# Mutations of a minibinder against an ABM domain-containing protein

The target was an ABM domain-containing protein from Pseudomonadota.

Target sequence: MAVTEIVRLRPAEGVDEETFLAASEVFEQDYVRHRQGFIRRTLLRGDDGDWAVIVDWATITDAEASMAAFPTDAASAPFKAVLDPATFEMKRYVVERIFEPS

Starting binder sequence: NDDDNPPNEPPEARELRREVEEVKRKYEGLMLRLREGVPIEDLERTLAAAERHLAALEELGVGKTDRIALRFVIAGLRKAIRALQ

Predicted complex (target, then binder):
């Protein structure tokens, strides 16, 4: 069954938005789109310096493998360098239904 | 020029990098099995090792990429331990 991960995170102290967005793009190119079962990643900017990432996966196993490798994989290092790891919170949901526009 | 792997690093830093790689592999294995169940003691031992290695890298002032990885490993292990308690 497909799953959606919702990640909340903040940039590390002193990291500006342009630097954060550039690192996120490198992370897309070098890590995320090569992961087994990756469907889509949406980066969301909130108020007060909050950010969120929504990642859709084909299976929970695919999502679990990616999250397990993320802290240690070299391809994710530039993105991890701009994150505050203490703020990194993830929750995973089974996709029950998707409603498409007509 | 990889600032994580200086050409003249002391032997203790090289051995520490090997130990850090072992912690990384153990962490990944534990996280892959987490939903099926892992002993809390395995999480706790890996966390203690990760904390020791991070402190050692910080003392030596080396391994920037490894220090970043270990901070995420530590955060993940702490979260997993809290979820089991």
């Amino acid at each position: 069954m497909a799953v959606t991960e919702i990640v909340r995170l903040r940039p590390a102290e002193g990291v500006d938005e342009e630097t954060f967005l550039a690192a996120s793009e490198v992370f897309e190119q070098d890590y995320v789109r090569h992961r087994q079962g990756f469907i889509r990643r949406t980066l969301l900017r909130g108020d007060d310096g909050d950010w969120a990432v929504i990642v859709d996966w084909a299976t929970i196993t695919d999502a679990e493998a990616s999250m397990a490798a993320f802290p240690t994989d070299a391809a994710s290092a530039p993105f991890k360098a701009v994150l505050d790891p203490a703020t990194f919170e993830m929750k995973r949901y089974v996709v029950e239904r998707i409603f498409e526009p007509s | 020029n990889d600032d994580d792997n200086p050409p003249n690093e002391p032997p203790e830093a090289r051995e520490l990098r090997r130990e850090v790689e072992e912690v990384k592999r153990k962490y990944e294995g534990l996280m892959l099995r987490l939903r099926e169940g892992v002993p809390i003691e395995d999480l706790e031992r890996t966390l203690a090792a990760a904390e020791r290695h991070l402190a050692a890298l910080e003392e030596l002032g080396v391994g920037k990429t490894d220090r970043i990885a270990l901070r995420f490993v530590i955060a993940g292990l702490r979260k997993a331990i809290r979820a089991l308690q």

All structures and outcomes below were computed predictions, and none was measured in the laboratory.

## 1. A69S

Binder A69, in helix 3, only grazed target P71 and T72. Against the target, the A69S variant was predicted to perform on par with the starting design, which remained the baseline. The serine formed a hydrogen bond to the backbone of target P71. Such a bond may gain little when both partners must give up bonds to water to make it.

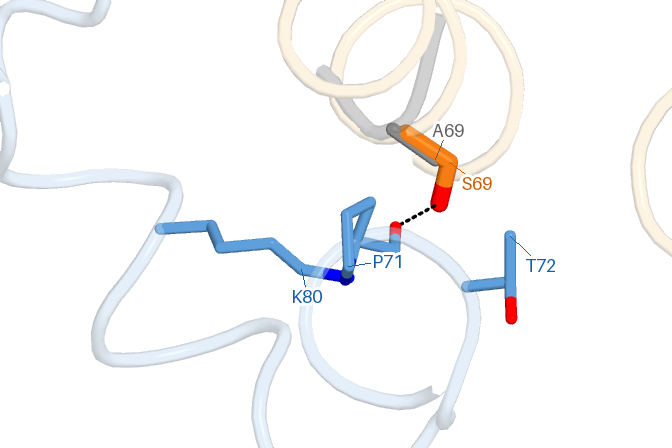
Close-up of A69S with target P71, T72 and K80, showing the old side chain in gray, the new one in orange and target residues in blue. Throughout, dashed lines are the polar contacts of just the one model drawn; the discussion ignores those that don't recur across predictions.

## 2. R82K

Binder R82, late in helix 3, had no persistent contact with the target. Predicted binding affinity following R82K was essentially unchanged, and the mutation was not kept. The lysine made no lasting contact either, so exchanging one positive side chain for another presumably left the interface undisturbed.

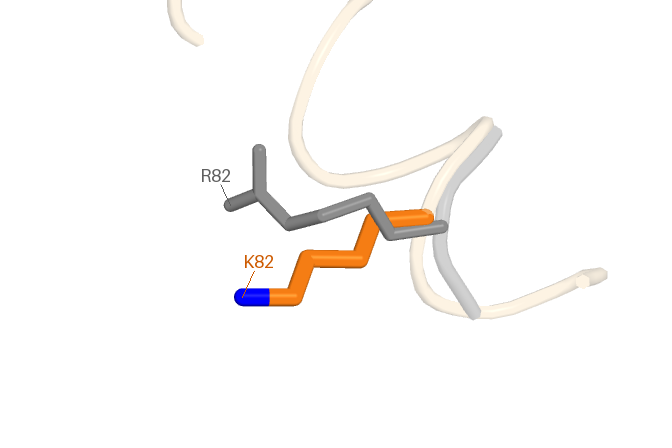
Close-up of R82K, with no target residue near enough to be drawn.

## 3. F72K

Binder F72, in helix 3, packed against target F70, P71, K80, L83 and P85. Following F72K, the modelled complex was far less stable, and the baseline was retained. The variant could not be placed on the target with confidence, so its contacts were unknown. The phenyl ring had occupied a largely nonpolar site, which a flexible, charged lysine would probably fill poorly, with possible repulsion from target K80 as well.

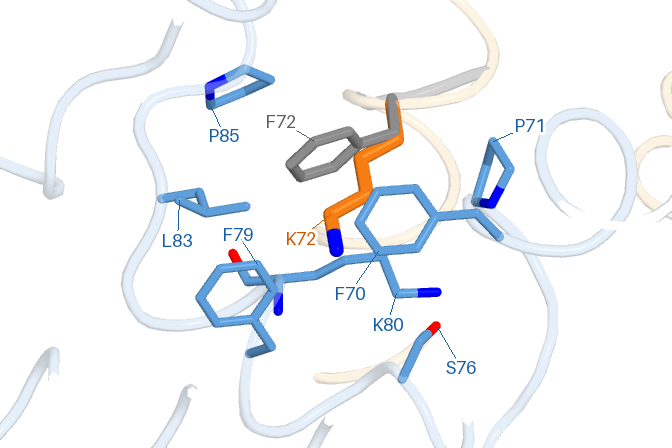
Close-up of F72K laid onto the earlier design's pose, with target F70, P71, S76, F79, K80, L83 and P85.

## 4. F72R

Arginine was next substituted for binder F72, the ring lying among target F70, P71, K80, L83 and P85. Relative to the baseline, F72R was predicted to bind far worse and was discarded. Again, no reliable binding arrangement emerged. Arginine has a flat end group that can stack on rings, but that group is charged and strongly hydrated, which likely made it a poor substitute among nonpolar neighbours.

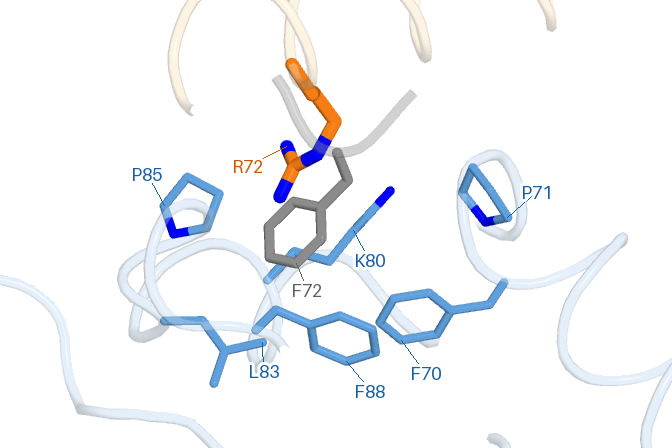
Close-up of F72R with target F70, P71, K80, L83, P85 and F88.

## 5. F72M

This design placed methionine at binder position 72, removing the ring that packed on target F70, P71, K80, L83 and P85. Against the target, the F72M variant performed far worse than the baseline in the prediction and was not kept. Its position on the target was also uncertain. Because methionine is neutral and hydrophobic, charge alone could not explain the losses at this position. The site appeared to favor the breadth and rigidity of a ring over a thin, flexible chain.

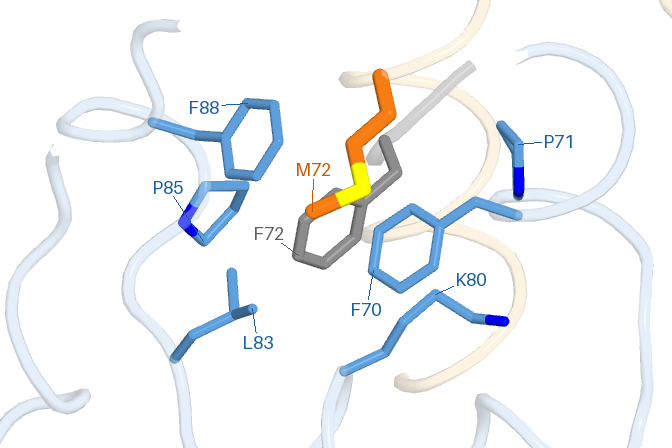
Close-up of F72M with target F70, P71, K80, L83, P85 and F88.

## 6. F72W

Binder F72, with its contacts to target F70, P71, K80, L83 and P85, was replaced by tryptophan. Computed binding affinity following F72W was higher, and this design became the baseline. W72 kept all the phenylalanine's partners and also reached target F88, in a loop. Elsewhere, binder K79 gained a hydrogen bond to the backbone of target P85. The larger indole ring probably covered the nonpolar site more fully while preserving a flat, rigid shape, and the new K79 bond may have contributed.

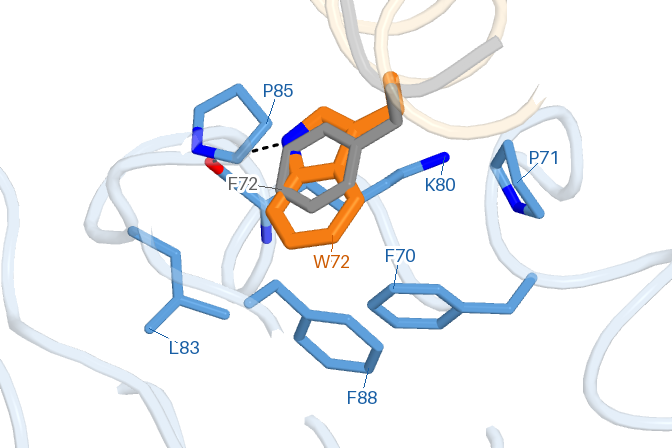
Close-up of F72W with target F70, P71, K80, L83, P85 and F88.

## 7. A75R

Binder A75, about a helical turn beyond W72, packed on target P85. Following A75R, the complex was predicted to be about equally stable, so alanine was retained. The arginine still packed on P85 and formed hydrogen bonds to the backbone of target P85 and F88, but binder K79 lost its bond to P85. The two positive side chains may have competed for the same stretch of backbone, leaving little net gain.

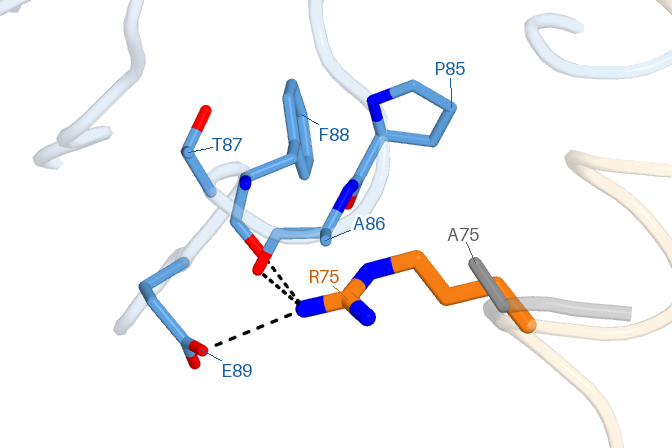
Close-up of A75R with target P85, A86, T87, F88 and E89.

## 8. A69D

Aspartate was introduced in place of binder A69, which lay in marginal contact with target P71 and T72. Relative to the baseline, A69D was expected to bind about the same and was not adopted. D69 formed a salt bridge with target K80. As with serine here, a new polar contact brought no clear benefit, possibly because the attraction only repaid the cost of partly stripping water from the charged groups.

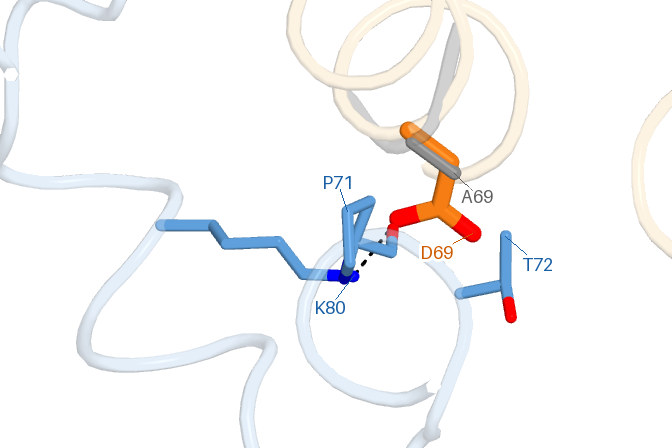
Close-up of A69D with target P71, T72 and K80.

## 9. A69Y

The same binder alanine, lightly touching target P71 and T72, was changed to tyrosine. Against the target, the A69Y variant was predicted to perform far worse than the baseline, and it was dropped. Y69 packed on target T72, D73, A77 and K80, so the contacts alone did not explain the loss. Since the smaller serine and aspartate were tolerated, the ring may have been too bulky for this gap and disturbed the fit of helix 3.

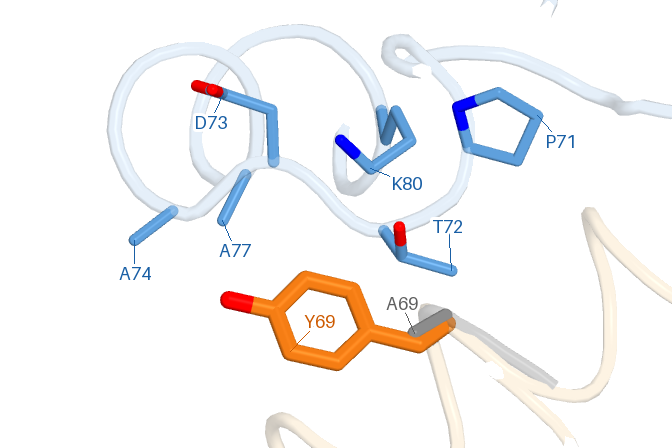
Close-up of A69Y with target P71, T72, D73, A74, A77 and K80.

## 10. R78K

Binder R78, in helix 3, did not consistently touch the target. Modelled binding affinity following R78K was about the same, and the baseline stood. The lysine likewise stayed clear of the target. With the charge preserved and no contact at stake, the mutation probably had little means of affecting the interface.

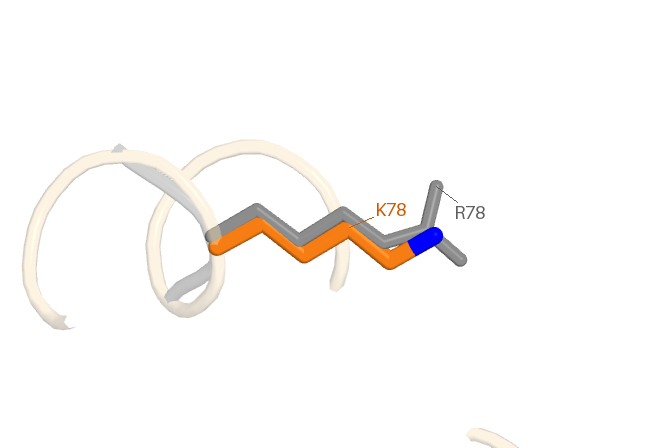
Close-up of R78K, with no target residue within drawing range.

## 11. G76F

Binder G76, a turn beyond W72 on the same face of helix 3, had no stable contact with the target. Following G76F, the computed complex was more stable, and the baseline now carried both F72W and G76F. The new ring packed on target M67, P71 and F88, sharing P71 and F88 with binder W72. It probably filled space that glycine had left empty and extended the hydrophobic core of the interface. Replacing glycine, which tends to destabilize helices, may also have steadied helix 3.

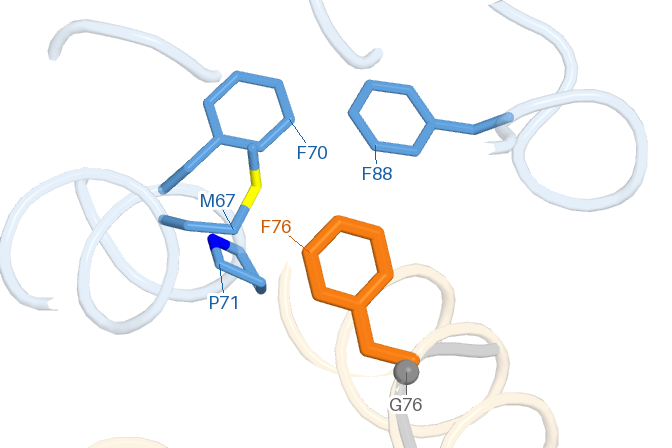
Close-up of G76F with target M67, F70, P71 and F88.

## 12. D2E

Binder D2, in the N-terminal loop, had no regular partner on the target. Relative to the baseline, D2E was predicted to bind about equally well and was not carried forward. The glutamate found no partner either. A slightly longer acidic side chain away from the interface presumably made little difference.

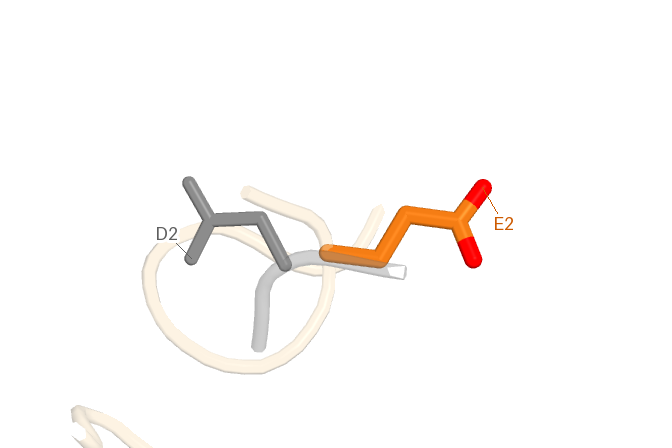
Close-up of D2E, with no target residue close enough to appear.

## 13. R82K

R82K was tried again, now alongside W72 and F76, with binder R82 still lacking any sustained target contact. Against the target, the variant performed on a level with the baseline in the prediction, and arginine was retained. K82 again made no persistent contact, suggesting that the new aromatic residues had not drawn this position into the interface.

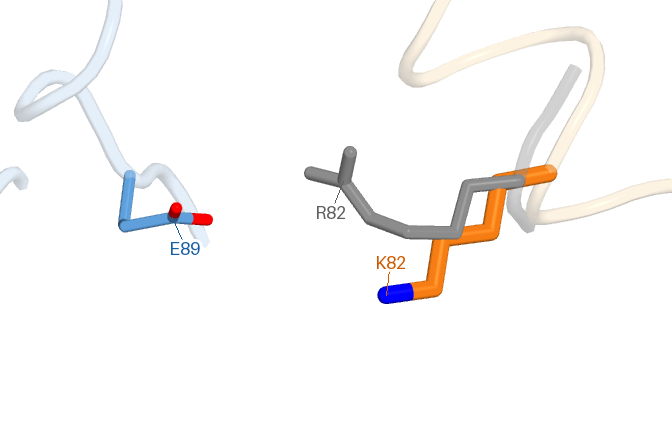
Close-up of R82K with target E89.

## 14. K24S

Binder K24, in helix 1, packed on target T72. Predicted binding affinity following K24S showed no clear change, and the baseline was kept. The much shorter serine also packed on T72. The length and positive charge of lysine therefore seemed unnecessary for this contact.

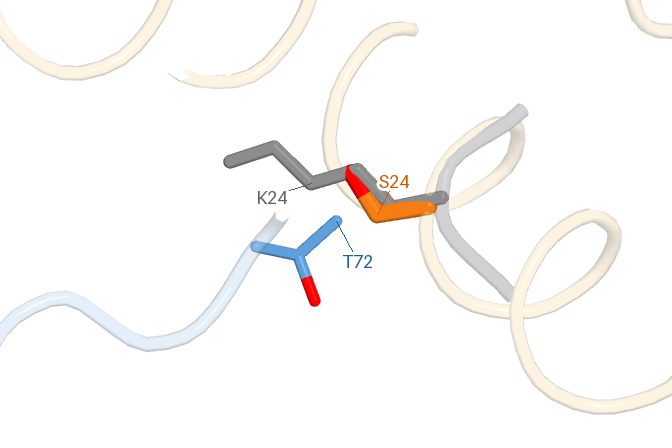
Close-up of K24S with target T72.

## 15. Y27F

Binder Y27, in helix 1, packed on target P71. Following Y27F, the modelled complex was more stable, and the mutation joined F72W and G76F in the baseline. F27 kept the contact with P71 and added one with target T72. The two side chains differ only by a hydroxyl group, so its removal may have let the ring settle closer or avoided burying a polar group without a good partner.

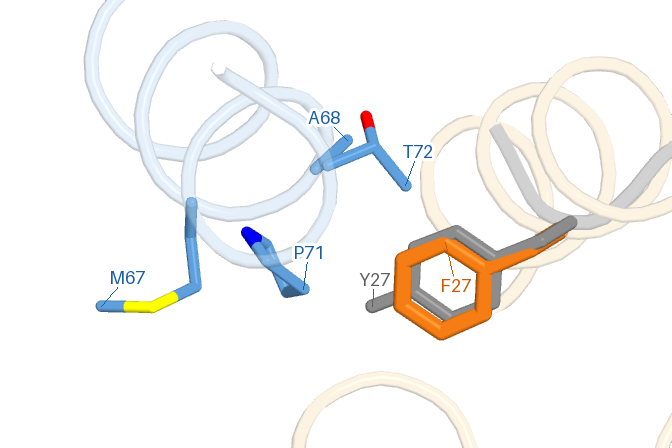
Close-up of Y27F with target M67, A68, P71 and T72.

## 16. W72L

In this baseline, binder W72 packed on target F70, P71, K80, L83, P85 and F88, and formed a hydrogen bond to the backbone of K80. Relative to the baseline, W72L was predicted to bind worse, and tryptophan was retained. Leucine still touched F70, P71, K80 and P85 but lost L83, F88 and the hydrogen bond, while binder I68 gained a contact with target A77. The smaller side chain probably underfilled the site, and it had no ring NH to donate a bond. The loss was milder than with methionine, although the different baselines prevented a direct comparison.

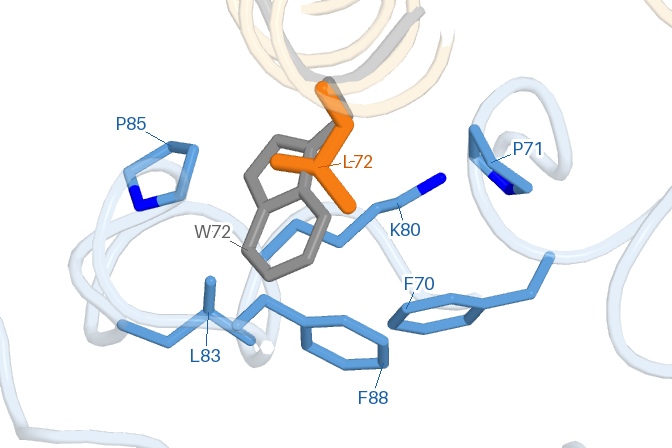
Close-up of W72L with target F70, P71, K80, L83, P85 and F88.

## Final design

The best design overall was design 15, carrying Y27F, F72W and G76F. It was predicted to bind far better than the starting design, and its interface was modelled with confidence.

Final binder sequence: NDDDNPPNEPPEARELRREVEEVKRKFEGLMLRLREGVPIEDLERTLAAAERHLAALEELGVGKTDRIALRWVIAFLRKAIRALQ

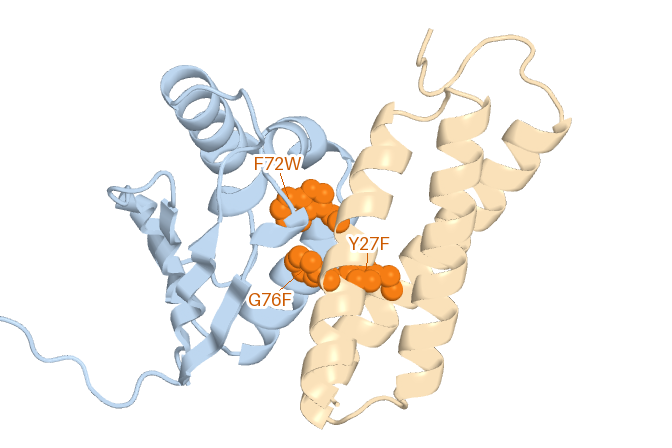
The whole final complex, with the target in pale blue, the binder in pale orange and the side chains that differ from the start as orange spheres.

## What the predictions favored

The predictions favored aromatic side chains on the largely nonpolar target surface formed by M67, F70, P71, L83, P85 and F88. Binder position 72 was central and did best with tryptophan, which spanned the site and bonded to the backbone of target K80. Phenylalanine was favored over glycine at binder position 76 and over tyrosine at position 27. All these rings packed on target P71.

Around this core, binder M31 and L32 packed on target A68, with L32 also touching A65, and binder R35 packed on target I60 and formed a salt bridge with E64. Binder E28 formed a hydrogen bond with target T72, binder T65 and I68 rested on target A74 and K80 respectively, and binder K79 bonded to the backbone of target P85 and F88. These binder residues were never mutated, so their individual importance remained untested.

The predictions argued against charged or nonaromatic side chains at binder position 72 and against a bulky ring at position 69, where smaller residues were tolerated. New polar contacts from binder positions 69 and 75 brought no clear gain, nor did shortening K24 or making conservative exchanges at positions 2, 78 and 82. Overall, the predictions favored filling the nonpolar surface around target P71 and F88 with well-fitting rings while keeping position 69 small.